# Nanobody mutations at the surface of a putative nucleotidyl transferase

The target was a putative sugar-phosphate nucleotidyl transferase from Prochlorococcus marinus.

Target sequence: MKNEYKALLLSAGLGTRLRPLTNDIPKCLVEINNKPILHMWLDKLQNLEINSVLINTHYLANKVYESIQRWNSKNLKVYTIYEKELIGTAGTLINNLSFFKGSKGLILHADNVTDDDLKELIKAHKNRPSKALITMLTFETENPEQCGVIELDNNNLVKGFYEKISNPPTKLANGAIYAFDEDFIEYLSNFNLEHGDISLDIIPKINGRIFTYKTNSNFIDIGTHTNLKKARELWK

Starting nanobody, numbered sequentially along the chain: QVQLQESGGGLVQPGGSLRLSCAASGSDIPIGTMGWYRQPPGKQREWVATIKLYGRPKYADSVKGRFAISRDNAKNTVYLQMNDLKPEDTAVYYCNAKQFDHESWGQGTQVTVSS

Here is the predicted structure of the unmutated complex.
């Protein structure tokens, strides 16, 4: 596969709901089966033959740099960007659009774990309807009130998006993994946004232009001790 | 490793103009942010202007309306057009480039505004 993709791996979360574990460890370095979550993502990107990855850092950034240096890099080029203040996932993306110049892209979050290898996501993105600007990985959740849930039209395009509401209309949740081409970067280049989240400040503005791929793989948000325990049992 | 070469400094009378240039070389990836800083005599270095590969230019309040930053992405060159120069603009002007966590500085070019 030609290395047409670059990845943004969002890794700056404070991990407050995982305290006291995250008092001394950033969330992206929490371990599952003796492997940091960050390394699980880096391995996945390397196996996709991804060109390069940009990792944002904030909380305990020096520990993230040390962990990256211990990771066995072969062909994946790793770049980091230290963020003195938390600017949100959209802030990070918009401040670093130059990373994706001349390239297709993936956006990933280092606080999720999945055994999906993302090959079908990329395939779906290649075959997306012409009006689709991005392709979103979705998953079925047992806790839809804790997620960004989505409604689809007959062509698997997002027609409705509902962030953490009571009585959600579906159990289909945003996995916060996005594939895109250069036209999305061009679209975003017109944004004047210094702070923000992709799910709150970008996704609603492109409603009707989001194609979806539903993973049948395991997908767990490592946001709580309960979910961390589930992930550790599942990927034993 | 990015290398920066400034040019265009000099001596000019108050109310005059100068155009600074900074050529960047040695980068395998696009330079996301380029800008200008200055160090007046006896003072600390201060920010003047920044321009991103995507987005609009930004300026310090002291130079808004008088200075204009632009870039030629094909040449990896950033420019600072300085108009209506004042004695307080006298400084060594430094080019700056940022590629994520990597930051590079030029050697500086002297601008002197005096009668």
């Amino acid at each position: 596969m030609k290395n047409e993709y670059k990845a943004l791996l969002l890794s700056a979360g404070l991990g407050t709901r995982l305290r006291p574990l995250t008092n001394d460890i950033p969330k992206c370095l929490v371990e599952i089966n003796n492997k940091p979550i960050l390394h699980m993502w880096l391995d996945k990107l390397q196996n996709l033959e991804i060109n390069s990855v940009l990792i944002n850092t904030h909380y305990l950034a020096n520990k993230v740099y040390e962990s990256i240096q211990r990771w066995n890099s072969k062909n994946l080029k790793v770049y980091t960007i230290y963020e003195k203040e938390l600017i949100g996932t959209a802030g990070t993306l918009i401040n670093n659009l130059s990373f994706f110049k001349g390239s297709k892209g993936l956006i990933l979050h280092a606080d999720n774990v999945t055994d999906d290898d993302l090959k079908e996501l990329i395939k779906a993105h290649k075959n997306r309807p012409s009006k689709a600007l991005i392709t979103m990985l979705t998953f079925e959740t047992e806790n839809p009130e804790q997620c960004g849930v989505i409604e689809l039209d007959n062509n698997n395009l997002v027609k409705g998006f509902y962030e953490k509401i009571s009585n959600p209309p579906t159990k289909l949740a945003n996995g916060a993994i996005y594939a895109f081409d250069e036209d999305f970067i061009e679209y975003l280049s017109n944004f004047n946004l210094e702070h923000g989240d992709i799910s709150l400040d970008i996704i609603p503005k492109i409603n009707g232009r989001i194609f979806t791929y539903k993973t049948n793989s395991n997908f767990i948000d490592i946001g709580t001790h309960t979910n961390l325990k589930k992930a550790r049992e599942l990927w034993k | 490793q990015v290398q920066l070469q400034e040019s265009g400094g000099g001596l000019v009378q108050p109310g005059g103009s100068l155009r600074l240039s900074c050529a960047a070389s040695g980068s395998d990836i696009p330079i996301g942010t380029m800008g200008w800083y200055r160090q007046p005599p006896g003072k600390q270095r201060e920010w003047v202007a920044t321009i991103k590969l995507y987005g609009r230019p930004k300026y310090a309040d002291s130079v808004k309306g008088r200075f204009a930053i632009s870039r030629d992405n094909a040449k990896n060159t950033v420019y600072l057009q300085m108009n209506d120069l004042k004695p307080e603009d006298t400084a060594v002007y430094y080019c700056n480039a940022k590629q994520f966590d990597h930051e590079s500085w030029g050697q500086g070019t002297q601008v002197t505004v005096s009668s």

Nothing was measured in the laboratory: all structures and binding effects below are computed predictions.

## CDR1 and CDR2 contacts

The first step was I29V, in CDR1, where the binder's isoleucine lay against target Y79. The variant was predicted to be a weaker hit than the running best, which was still the starting design. It could not be placed reliably on the target. Valine is one carbon shorter and may have reached the tyrosine ring less well.

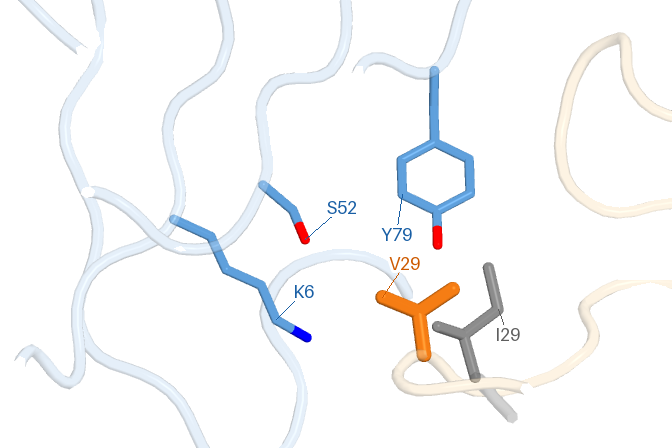
I29V near target K6, S52 and Y79, with the old side chain gray, the new one orange and target residues blue. In every panel, a dashed line is a polar contact in that particular model; the text follows the consensus of the predictions, so the two can differ.

K52H/R56N changed CDR2, where binder K52 hydrogen-bonded to target N95 and R56 had no lasting contact. This binder was predicted to underperform the running best. Its binding mode was uncertain. Histidine may have lacked lysine's reach toward N95, but the two mutations could not be assessed separately.

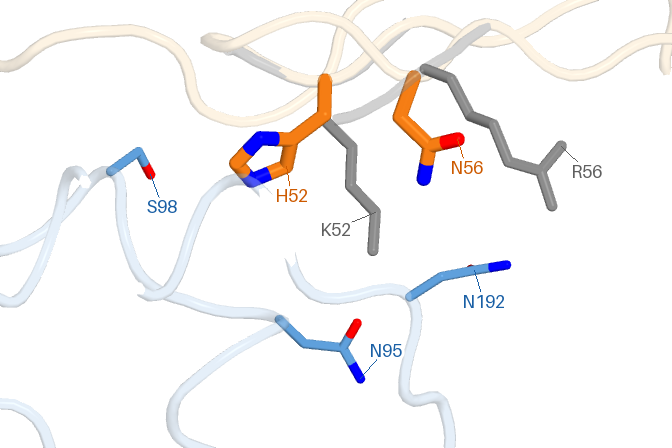
K52H/R56N, overlaid on the earlier pose, with target N95, S98 and N192.

## CDR3 and the target strand

Y54K/D101I altered two loops. Binder Y54, in CDR2, rested on the target's helical residues L97, S98, I185 and S189. Binder D101, in CDR3, lay along target strand residues T80, I81 and Y82 and hydrogen-bonded to them. The pair made predicted binding weaker and was dropped. No dependable pose emerged. Either a charge on the partly hydrophobic helical patch or the loss of a polar group beside the strand could have been responsible.

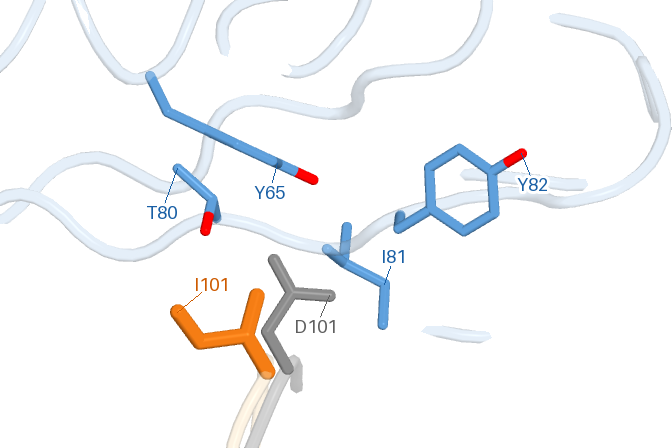
D101I, overlaid on the earlier pose, with target Y65, T80, I81 and Y82.

F100L replaced a CDR3 phenylalanine that touched target L54, Y79, I81 and F99. The mutation was expected to improve binding, and the variant became the running best. Leucine kept only target L54 and Y79, and binder D101 lost its packing and hydrogen bonds with T80. Elsewhere, binder P30 gained contact with target S98, and binder Y54 formed a hydrogen bond to target E182. The smaller hydrophobic side chain may have let the other loops settle more favorably.

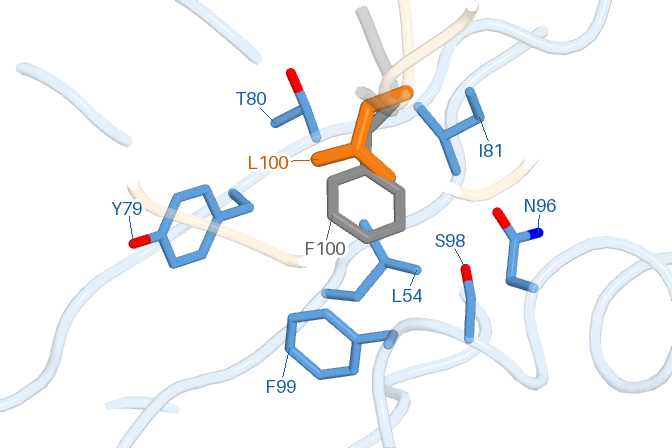
F100L among target L54, Y79, I81 and F99.

## Side chains across the three loops

I29V was then tried on the L100 background, where the binder's isoleucine still met target Y79. The variant was predicted to be a far worse binder than the running best. Again its position on the target was unresolved. The same direction of effect on two backgrounds suggested that this contact needed isoleucine's extra length.

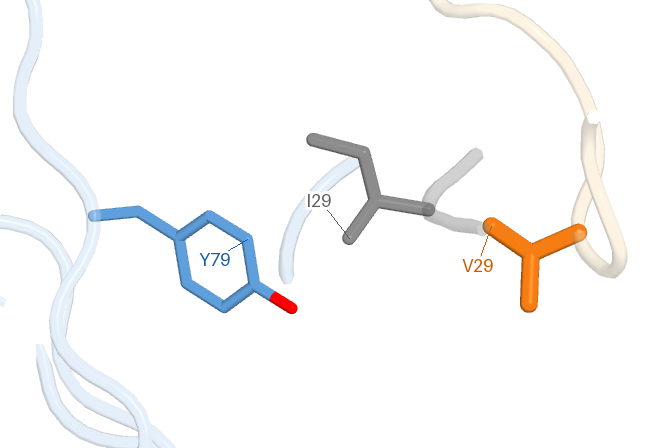
I29V, overlaid on the earlier pose, beside target Y79.

The next step was Y54W/D101I. Binder Y54 covered the helical patch and bonded to target E182, while binder D101 touched target I81 and Y82 and bonded to the Y82 backbone. The model made this a much weaker hit than the running best. It yielded no trustworthy complex. Tryptophan is bulkier and lacks tyrosine's hydroxyl, and isoleucine's side chain cannot hydrogen-bond, so either could have contributed.

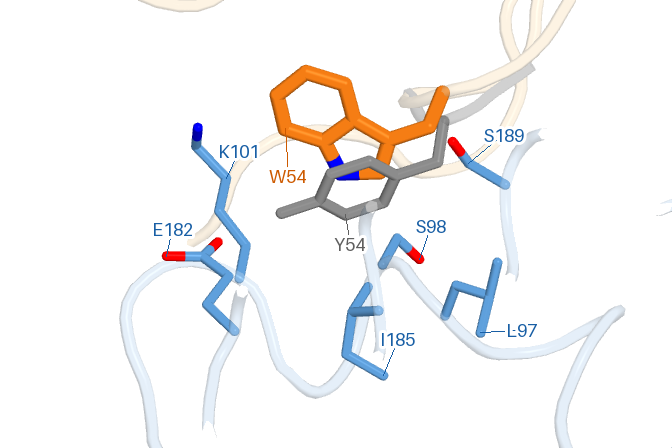
Y54W, overlaid on the earlier pose, with target L97, S98, E182, I185 and S189.

I29V/D101L changed the binder residue resting on target Y79 and the one bonded to the backbone of target Y82. This binder was predicted to underperform the running best by a wide margin. Its placement was unreliable. Because I29V alone had already been very costly, the step said little about leucine at 101.

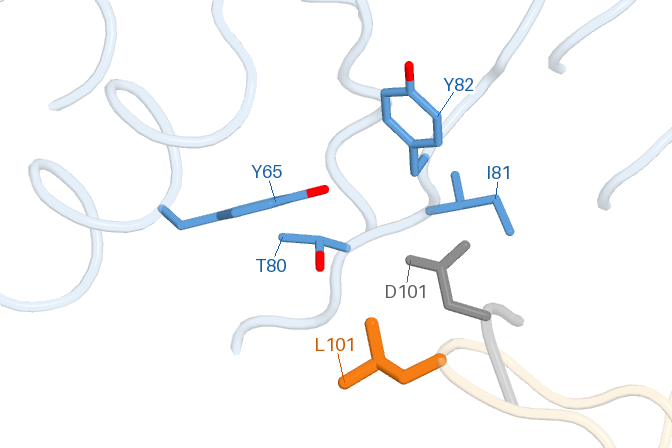
D101L, overlaid on the earlier pose, with target Y65, T80, I81 and Y82.

L53V/Y54I changed neighbors in CDR2: binder L53 touched target S98 and K101, and binder Y54 lay on the helical patch, bonded to E182. Together the mutations made computed binding much weaker. No clear binding mode remained. Both new side chains were smaller and branched close to the backbone, and may have covered the helical surface poorly.

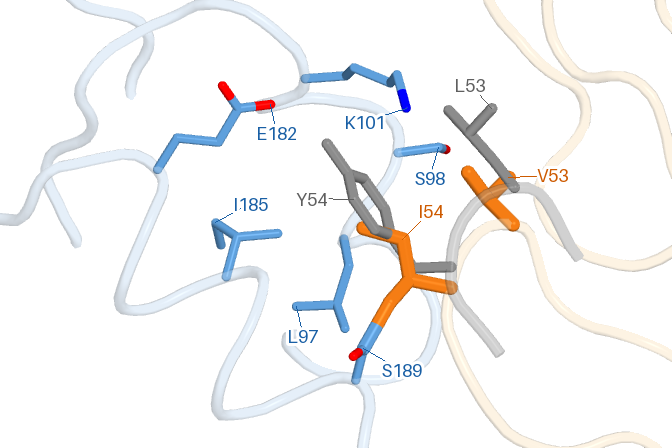
L53V/Y54I with target L97, S98, K101, E182, I185 and S189.

L53F/D101N again changed the binder leucine against target S98 and K101, along with the aspartate beside target I81 and Y82. The pair was expected to improve binding and was carried forward. Both new residues kept their predecessors' contacts, including the hydrogen bond from position 101 to the Y82 backbone. Binder L100 gained contact with target I81, while binder Y54 lost its bond to E182. Phenylalanine offered a broader face, and asparagine kept a polar group without a charge, but neither could be credited alone.

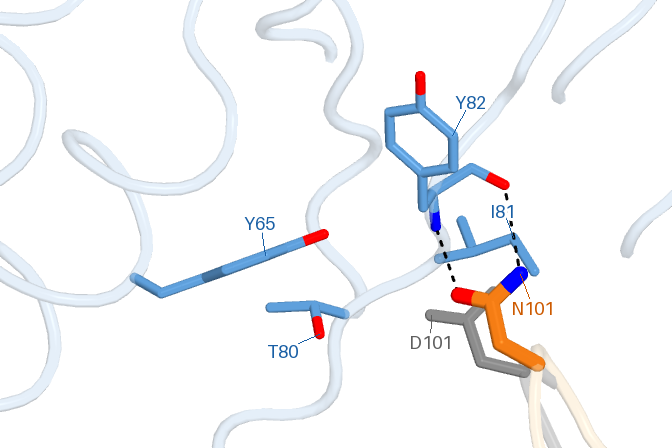
D101N beside target Y65, T80, I81 and Y82.

## Around binder position 100

F53M/L100R replaced the binder's ring against target S98 and K101 and its leucine against target L54, Y79 and I81. The variant was modelled as a far worse binder than the running best. It had no well-defined pose. A charged arginine probably suited that hydrophobic patch poorly, although methionine may also have contributed.

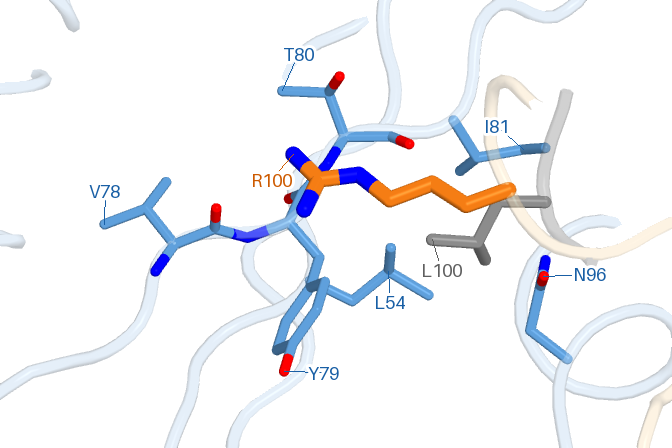
L100R, overlaid on the earlier pose, with target L54, Y79, I81 and N96.

L100H changed only the binder leucine on target L54, Y79 and I81. It was predicted to be a much weaker hit than the running best. The model could not settle on a complex. As with arginine, the likely cause was a polar group on a largely nonpolar surface.

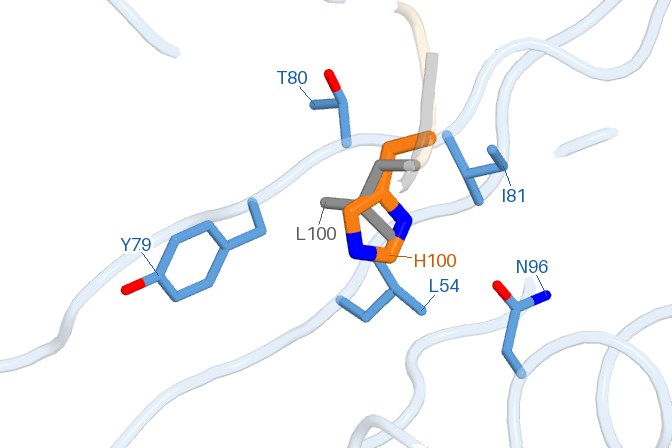
L100H among target L54, Y79, I81 and N96.

## CDR2 edge and CDR3 core

K52L replaced a binder lysine that by then only grazed target N95. This binder was predicted to underperform the running best. Leucine made no persistent contact with the target. A long, polar side chain may have suited this edge better, though so faint a contact did not fully explain the loss.

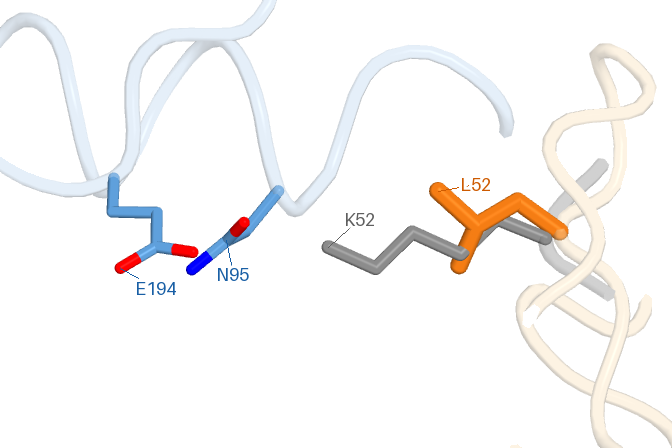
K52L near target N95 and E194.

L100F put phenylalanine back in place of the binder leucine touching target L54, Y79 and I81. The reversal made predicted binding weaker. The ring kept those partners and added target F99, and binder N101 gained hydrogen bonds to T80, but binder P30 lost target S98. This mirrored the earlier exchange and suggested that overall seating mattered more than extra contacts around CDR3.

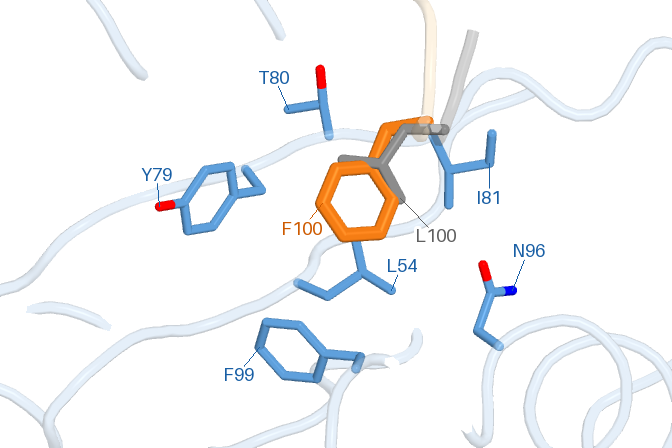
L100F among target L54, Y79, T80, I81 and F99.

N101L replaced the binder asparagine that lay against target I81 and Y82 and bonded to the Y82 backbone. It was expected to weaken binding greatly. No credible pose was found. This single mutation supported the inference that position 101 needed a hydrogen-bonding side chain, consistent with the earlier variants carrying isoleucine or leucine there.

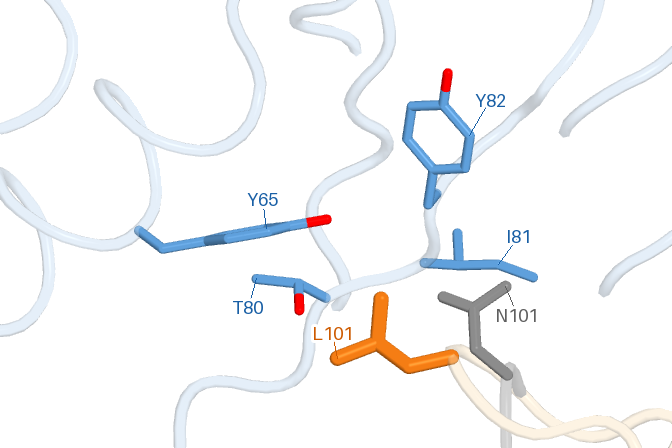
N101L beside target Y65, T80, I81 and Y82.

## Loop residues 30 and 99

P30V changed the binder's CDR1 proline, which touched target S98 and K101. The variant was predicted to be a worse binder than the running best. Valine touched the same residues, so the contacts did not explain the result. Proline's rigid backbone may have helped hold the loop in shape.

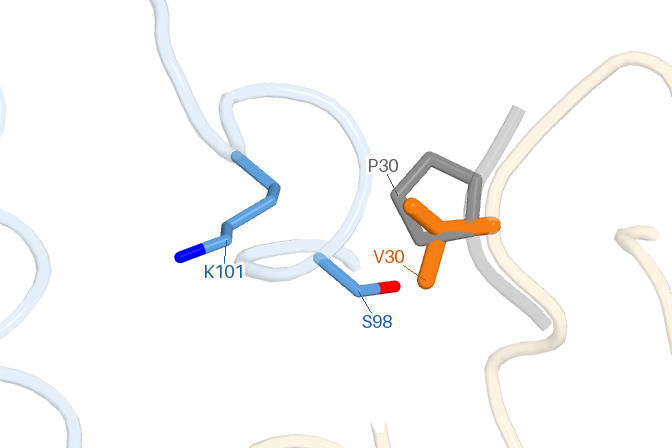
P30V against target S98 and K101.

Q99V changed a binder glutamine in CDR3 that had no stable target contact. The variant was predicted to be a stronger hit than the running best and was kept. Valine did not engage the target either, so any benefit was presumably indirect. Its preference for an extended backbone may have steadied the adjacent L100 and N101.

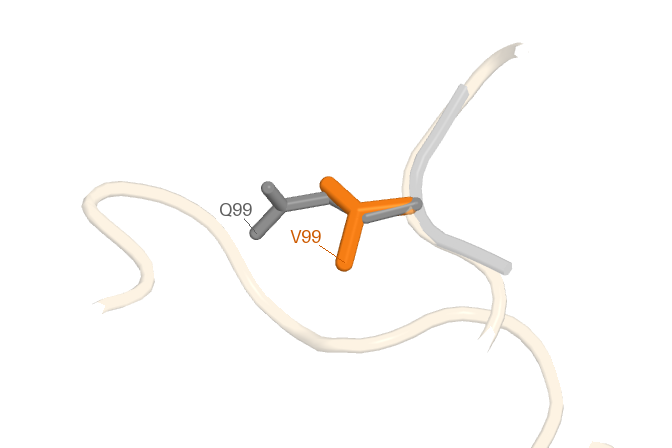
Q99V, with no target residue close enough to be drawn.

## What the predictions favored

The best design overall carried L53F/Q99V/F100L/D101N. It was predicted to bind far better than the starting design, with moderate confidence in the modelled interface.

Final sequence: QVQLQESGGGLVQPGGSLRLSCAASGSDIPIGTMGWYRQPPGKQREWVATIKFYGRPKYADSVKGRFAISRDNAKNTVYLQMNDLKPEDTAVYYCNAKVLNHESWGQGTQVTVSS

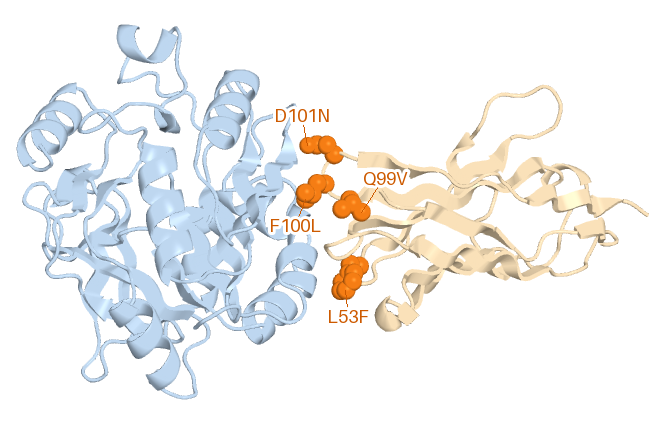
The whole final complex, with the target pale blue, the binder pale orange and side chains that differ from the start as orange spheres.

Along the target's strands, the predictions favored leucine at binder position 100 against target L54, Y79 and I81, a small polar residue such as asparagine at 101 bonding to the Y82 backbone, and isoleucine at 29 on Y79. Around the helices, they favored binder P30 and F53 against target S98 and K101, and binder Y54 across L97, S98, I185 and S189. Support for F53, Y54 and asparagine over aspartate came only from paired mutations. Binder K52 was best retained, and valine was preferred to glutamine at binder position 99.

The predictions disfavored shortening binder I29, exchanging P30 for valine, placing an aliphatic side chain at 101, and putting a polar or charged one at 100. Phenylalanine at 100 also fared worse than leucine, despite touching more of the target.